Interviewer: The target is ATP synthase subunit delta from Bacteria candidate phyla, possibly just one domain: MRAQEGTARRYAKALHSAAVEAGIGEAAGRELEALGQLLEANSEARAVLERPWIKPLERRAVAEDLAGRAGAGPLVRKFAGLLAERRRIDHLPAMVTAYRDLVDAELGRVRAQVRTSISLTDGEKSQLANRLQAAVGKQVILEETTDPHLLGGFVAQVGSLILDGSLDGQLARLRERLVRG

The starting design is a 70-residue minibinder: QSKIEKAKEYFKSLGLNAALKLLEDYDDDDEDDDELKDFLLMIFELGYDYLYGDDEDLEEAKDDMESFIQ

Structure prediction before any mutation:
């Protein structure tokens, strides 16, 4: 069992519960993500939080300050401090993802992973999002990634639903029909 | 009496309703005792801080909670 994924989900759920009661559920998610980005961009800040000789309360204070610099309010600042005190900051990227999923679920939306050979136009994105929304019955947010290994087109995935508009997929289907005769 | 049930009782006595609500949905299939304790302290502190702010009595309250749920 992957205890770290379960831990991240539990901690994200705890923050989300407190944030929703405070009326800042979506804002807290943006604040948590901003902190994650600050730490990813700032290896020296991460190193301070990971040093074994830094005392727990000192780690907490540093993390609260970093969260404040990322624009976090009191709740997310406190959460960051608690994570740092208990050496859980390395789980923050997973917590950001888990928190975002909770907010998306609450708002009736899902994210679609779209791999493309080249960026989609705004029109293509709208058409793809509409098709996916019709299929899943929820608002769809596209997360586009360029994949240099695609011959062309795109592959979109929401959960188990795959919409394969790639040249690679078309060639594979044609090859299968020729083999079957 | 499980630590989760003791924690619920303690949170209820303090009026930490958000923390209590979270524990009612807690999945206890993964019962590493150290992870459970860390999680309980975290949700206690979040709920306590929400109700009382950064209170100097927090460390005493954490020790009291840990003793109660042993």
């Amino acid at each position: 069992m992957r205890a770290q994924e379960g831990t991240a989900r539990r901690y994200a759920k705890a923050l989300h519960s407190a944030a929703v009661e405070a009326g800042i559920g979506e804002a807290a998610g943006r604040e948590l993500e901003a902190l994650g980005q600050l730490l990813e961009a700032n290896s020296e800040a991460r190193a301070v939080l990971e040093r074994p000789w830094i005392k727990p309360l000192e780690r907490r204070a540093v993390a609260e300050d970093l969260a404040g610099r990322a624009g976090a309010g009191p709740l997310v600042r406190k959460f960051a401090g608690l994570l740092a005190e208990r050496r859980r900051i390395d789980h923050l990227p997973a917590m950001v993802t888990a928190y975002r999923d909770l907010v998306d679920a609450e708002l009736g939306r899902v994210r679609a992973q779209v791999r493309t050979s080249i960026s989609l136009t705004d029109g293509e994105k709208s058409q793809l999002a509409n098709r996916l929304q019709a299929a899943v019955g929820k608002q769809v947010i596209l997360e586009e990634t360029t994949d240099p290994h695609l011959l062309g087109g795109f592959v979109a995935q929401v959960g188990s639903l795959i919409l394969d508009g790639s040249l690679d997929g078309q060639l594979a289907r044609l090859r299968e029909r020729l083999v079957r005769g | 009496q499980s630590k989760i049930e003791k924690a619920k009782e303690y949170f209820k006595s303090l009026g930490l309703n958000a923390a209590l609500k979270l524990l009612e949905d807690y999945d206890d299939d993964d019962e590493d005792d150290d992870e459970l304790k860390d999680f309980l302290l975290m949700i206690f502190e979040l709920g306590y801080d929400y109700l009382y702010g950064d209170d100097e009595d927090l460390e005493e309250a954490k020790d009291d909670m840990e003793s109660f749920i042993q």

How does it sit?

Designer: All structures and effects on binding here are computed predictions, not measurements. Binder helix 3 lies against target helices, with Met42 and Leu46 on a hydrophobic patch formed by target Tyr11, Ala14, Phe79 and Leu82. Around it, binder Asp38, Glu45 and Asp49 form salt bridges with basic target residues.

Interviewer: What does p.Phe39Tyr/p.Gly47Ile do in helix 3?

Designer: It is predicted to strengthen binding greatly and becomes the working design. Binder Tyr39 rests on target Arg10 and Tyr11, as phenylalanine does, while Ile47 adds a light touch on target Ser17 and Ala18. Replacing flexible glycine may steady the helix, but neither edit can be credited alone.

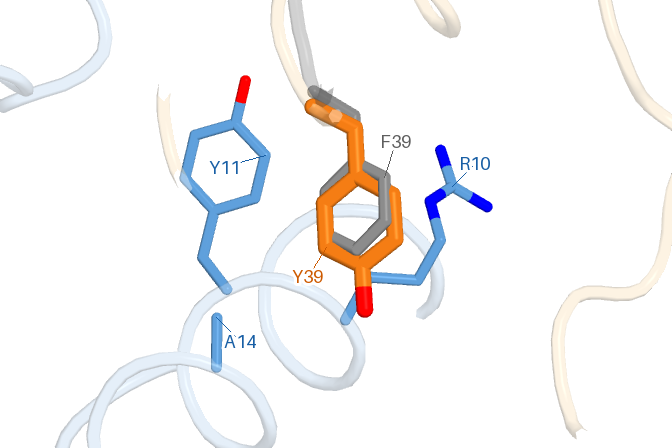
The edit p.Phe39Tyr beside target Arg10, Tyr11 and Ala14, with the old side chain gray, the new orange and target residues blue. Here and below, any dashes link polar atoms that lie close in one sampled model; the text goes by what most predictions agree on, which may be fewer bonds.

Interviewer: And p.Leu46Met/p.Tyr52Met, in the same helix?

Designer: Predicted binding is much weaker, so both are dropped. Binder Met46 keeps leucine's partners and adds target Leu75, but binder Met42 loses target Phe79. Position 52 makes no lasting contact either way. Flexible methionine may fit the patch less snugly than leucine.

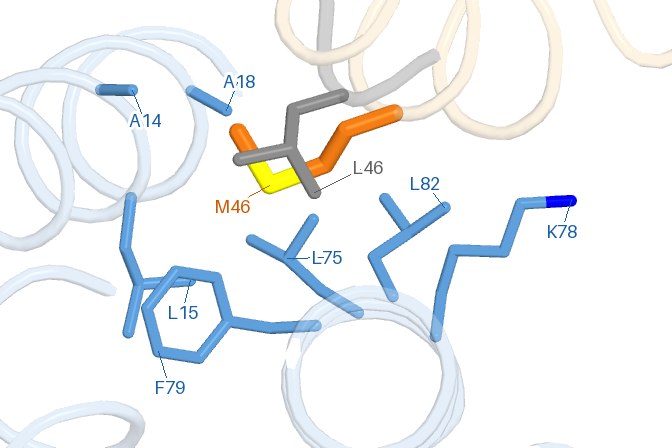
The edit p.Leu46Met among target Ala14, Leu75, Phe79 and Leu82.

Interviewer: How about p.Asp34Glu/p.Met42Phe?

Designer: That is a better predicted binder, and both edits carry forward. Binder Phe42 keeps methionine's contacts with target Tyr11, Phe79 and Leu82 and also reaches Ala14, Leu83 and Arg86. The ring plausibly fills the patch more completely. Binder position 34 stays off the interface, though it could contribute indirectly.

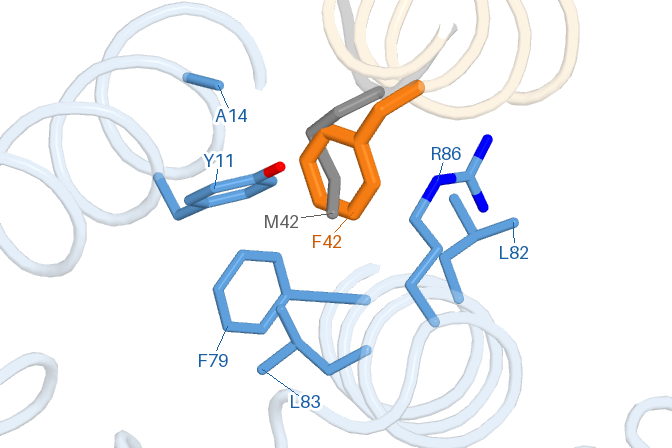
The edit p.Met42Phe with target Tyr11, Phe79, Leu82, Leu83 and Arg86.

Interviewer: What comes of p.Glu45Asn/p.Leu46Ile?

Designer: It is expected to hurt badly, so the working design stands. Neutral Asn45 gives up the binder's salt bridges from that position to target Arg60 and Arg86. Binder Ile46 retains target Phe79 and Leu82 but loses Ala14, Leu75 and Lys78, and the binder shifts. Both the missing charge and isoleucine's branching near the backbone could matter.

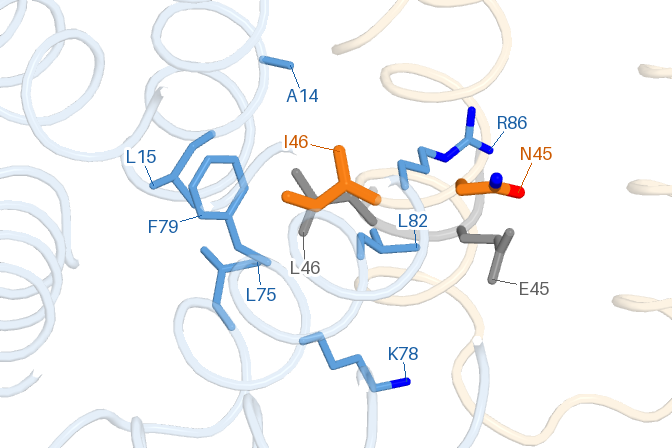
The edits p.Glu45Asn/p.Leu46Ile near target Lys78, Phe79, Leu82 and Arg86.

Interviewer: And p.Ala18Gln/p.Phe42Lys, in helices 2 and 3?

Designer: Predicted binding is far weaker, and neither is kept. In the working design, binder Ala18 lies against target Ser17 and Glu21. The variant cannot be placed reliably, so its contacts are unknown, but putting a charge into Phe42's hydrophobic site, beside target Arg86, is a likely cost.

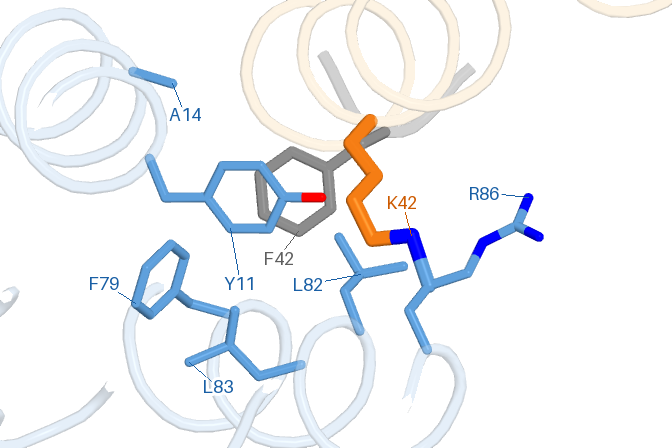
The edit p.Phe42Lys with target Tyr11, Phe79 and Arg86.

Interviewer: What about p.Glu31Gln/p.Leu51Trp?

Designer: Predicted binding is about the same, so the working design stays. In a binder loop, Gln31 only grazes target Arg10, where glutamate forms a salt bridge. In helix 3, Trp51 reaches target Glu21 and Ala22, which leucine does not. The changes may cancel, or both may matter little.

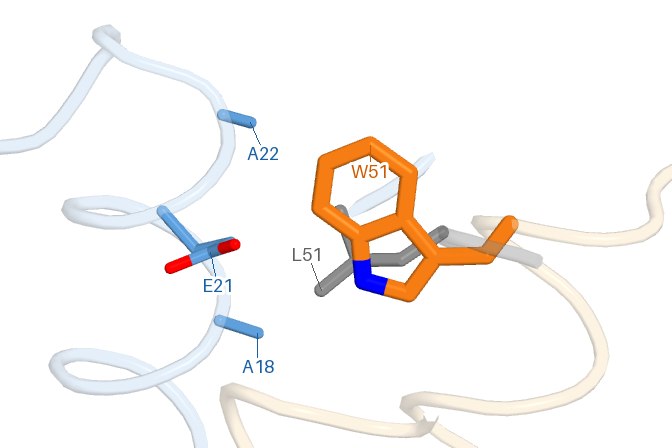
The edit p.Leu51Trp beside target Ala18, Glu21 and Ala22.

Interviewer: How does p.Leu46Pro/p.Asp49Pro fare?

Designer: It is a much poorer predicted binder and is discarded. The edits remove binder Leu46 from the patch and Asp49 from its salt bridge with target Lys78, and no dependable arrangement emerges. Proline lacks the backbone hydrogen needed for helical hydrogen bonds, so helix 3 probably suffers too.

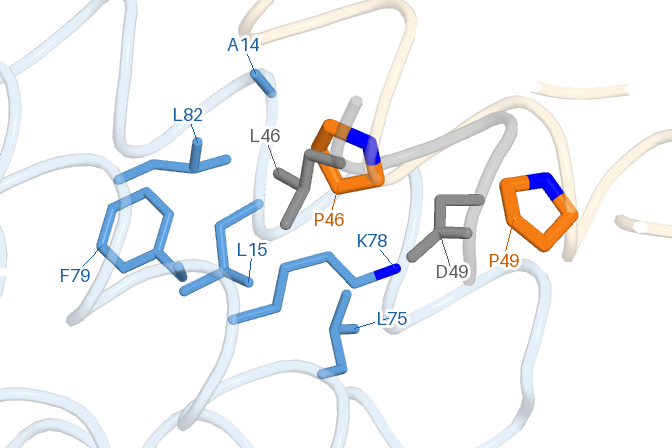
The edits p.Leu46Pro/p.Asp49Pro with target Leu75, Lys78, Phe79 and Leu82.

Interviewer: And p.Asp38Pro/p.Leu41Pro?

Designer: This pair is predicted to weaken binding sharply and is also dropped. Beforehand, binder Asp38 pairs with target Arg86, which binder Leu41 merely brushes. Afterwards, the binder's placement is uncertain. A disrupted helix 3 plausibly compounds the lost charge.

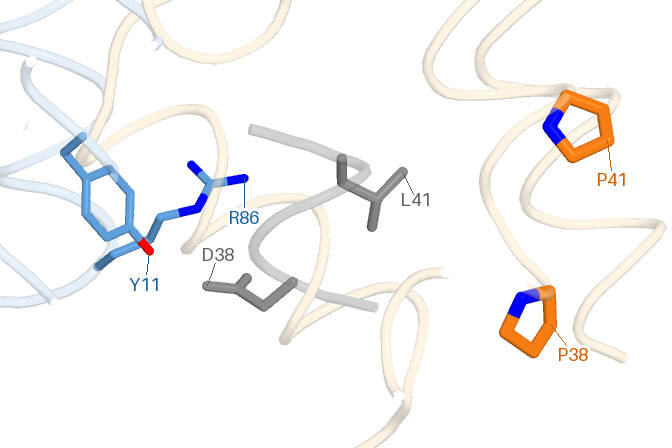
The edits p.Asp38Pro/p.Leu41Pro, overlaid on the working design's pose, near target Tyr11 and Arg86.

Interviewer: What happens with p.Glu45Trp/p.Tyr50Asp?

Designer: Predicted binding is much weaker, so neither stays. Binder Trp45 still touches target Leu82 but cannot form glutamate's salt bridges. Binder Asp50 loses tyrosine's packing against target Ala22 and Leu75 and only skims Lys78. Either loss could explain the result.

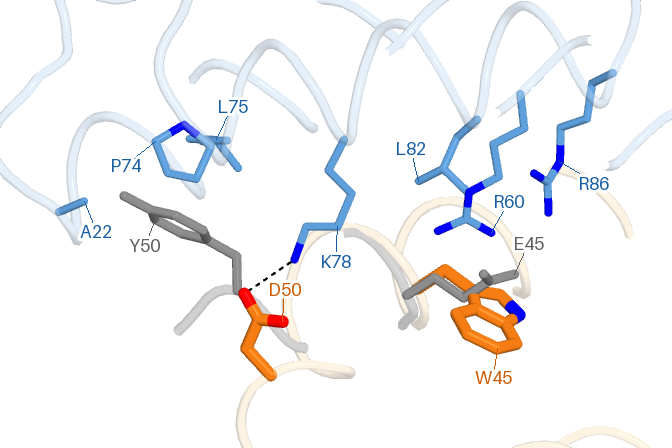
The edits p.Glu45Trp/p.Tyr50Asp among target Ala22, Arg60, Leu75, Lys78 and Leu82.

Interviewer: What does p.Glu31Pro/p.Phe42Pro do?

Designer: It is expected to hurt greatly and is set aside. The binder gives up the acid facing target Arg10 and the ring in the patch, and it has no trustworthy placement. Since the trial with Gln31 tolerates losing that acid, I suspect mainly the proline within helix 3.

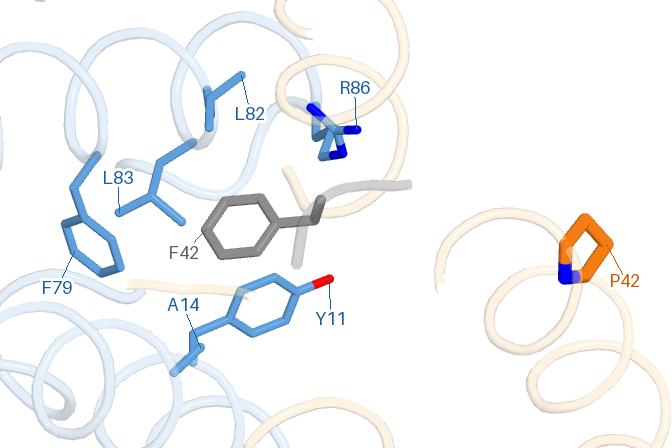
The edit p.Phe42Pro, superimposed on the working design's pose, with target Tyr11, Phe79 and Leu82.

Interviewer: And p.Phe42Tyr/p.Tyr50Asn?

Designer: That is a poorer predicted binder, so the working design holds. Binder Tyr42 hydrogen-bonds to the backbone of target Tyr11 but loses Leu83 and Arg86. Binder Asn50 has only glancing contact with target Ala18 and Leu75. The new hydrogen bond may not repay the lost packing and the cost of burying a hydroxyl.

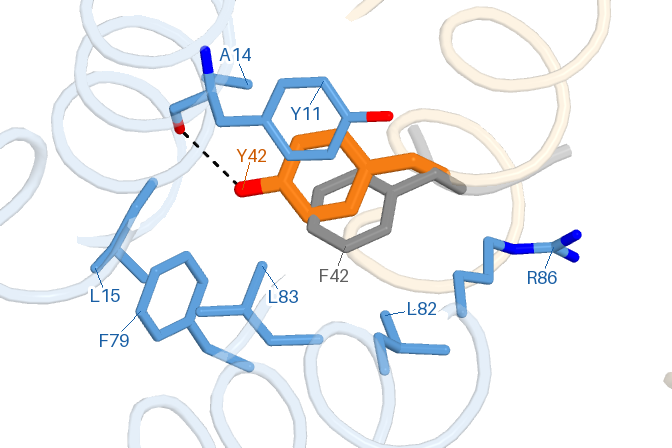
The edit p.Phe42Tyr among target Tyr11, Phe79, Leu83 and Arg86.

Interviewer: How about p.Glu45Asp/p.Tyr50Phe?

Designer: Predicted binding is far weaker, and both are rejected. The modelled complex is too uncertain for contacts to explain why. Shorter Asp45 on the binder might not reach target Arg60 and Arg86, while Phe50 removes a polar tip near target Ala22 and Leu75. Even conservative edits can be costly together.

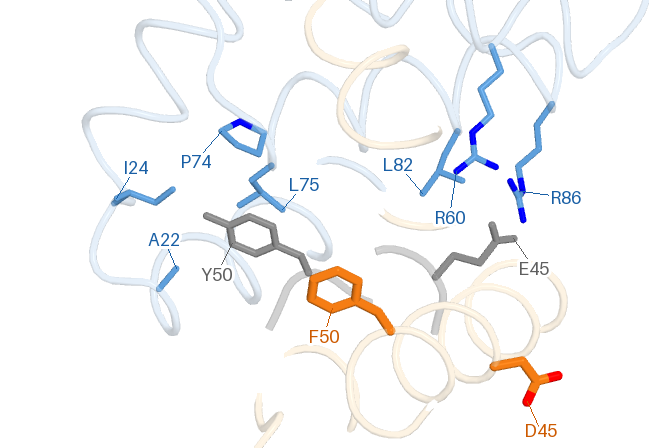
The edits p.Glu45Asp/p.Tyr50Phe, overlaid on the working design's pose, near target Ala22, Arg60, Leu75 and Arg86.

Interviewer: What comes of p.Asp49Thr/p.Tyr50Gln?

Designer: It is predicted to strengthen binding and becomes the working design. Binder Thr49 stays against target Lys78 without aspartate's salt bridge, and binder Glu45 and Asp54 now pair with that lysine, Glu45 letting go of target Arg86. Binder Gln50 preserves tyrosine's contacts with target Ala22 and Leu75. The gain may reflect better-arranged charges with packing retained.

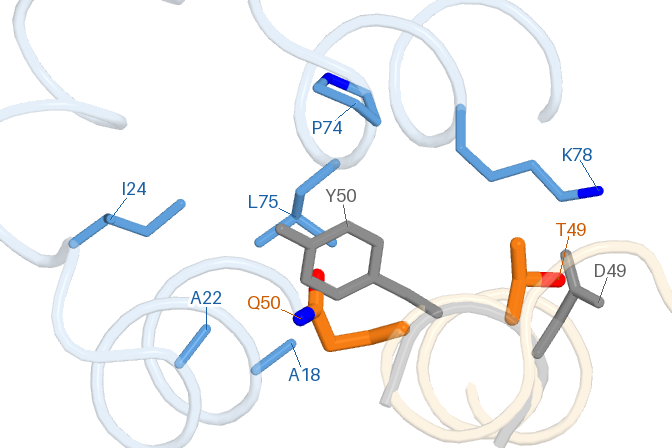
The edits p.Asp49Thr/p.Tyr50Gln beside target Ala22, Leu75 and Lys78.

Interviewer: And p.Asp25Glu/p.Asp54Glu?

Designer: Predicted binding is essentially unchanged, so neither is adopted. In binder helix 2, Glu25 just reaches target Lys13. In a binder loop, Glu54 keeps the bridge to target Lys78 and adds Arg60, but also approaches target Glu64, whose repulsion may offset the gain.

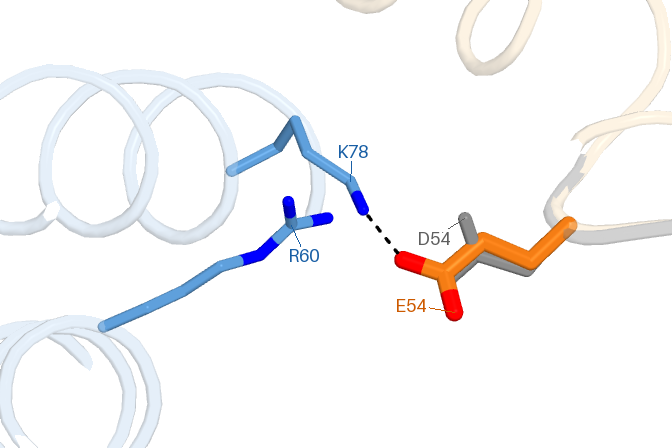
The edit p.Asp54Glu with target Arg60 and Lys78.

Interviewer: What about p.Ala18Val/p.Glu31Leu?

Designer: It is expected to make little difference and is not carried forward. Binder Val18 still meets target Ser17 and Glu21, without alanine's backbone hydrogen bond to Ser17. Binder Leu31 trades the salt bridge with target Arg10 for packing, while binder Tyr26 loses that arginine. These positions appear fairly tolerant.

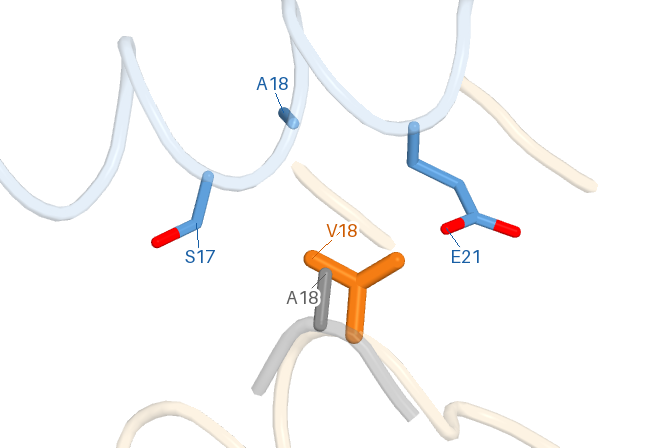
The edit p.Ala18Val beside target Ser17, Ala18 and Glu21.

Interviewer: Which design is best overall?

Designer: The one carrying p.Asp34Glu/p.Phe39Tyr/p.Met42Phe/p.Gly47Ile/p.Asp49Thr/p.Tyr50Gln. It is a far better predicted binder than the start, with a confidently modelled interface. Its sequence is: QSKIEKAKEYFKSLGLNAALKLLEDYDDDDEDDEELKDYLLFIFELIYTQLYGDDEDLEEAKDDMESFIQ

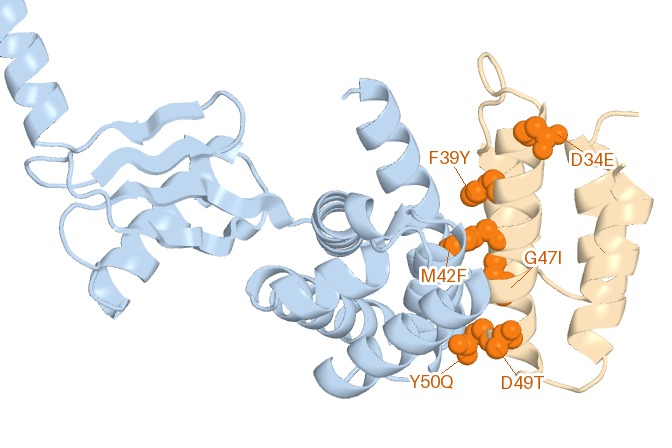
The whole final complex, with the target pale blue, the binder pale orange and side chains that differ from the start as orange spheres.

Interviewer: So what does this target want from a binder?

Designer: The predictions favor an unbroken helix 3 that sets Phe42 and Leu46 into the hydrophobic patch around target Tyr11, Phe79 and Leu82. Shape seems to matter, since variants with tyrosine at binder position 42, or methionine or isoleucine at 46, fare worse.

Around the patch, they favor acids facing the target's basic residues: binder Glu45 toward Arg60 and Lys78, binder Asp38 toward Arg86 and Arg88, and binder Asp54 toward Lys78. Binder position 49 need not be acidic. Position 50 seems to suit a polar-tipped side chain long enough to lie on target Ala22 and Leu75, such as glutamine. Binder Tyr39, against target Arg10 and Tyr11, is favored together with Ile47.

They disfavor prolines in helix 3, lysine at 42, shortening or neutralizing Glu45, and short polar residues at 50. Because every trial pairs two edits, each of these single-position preferences remains an inference.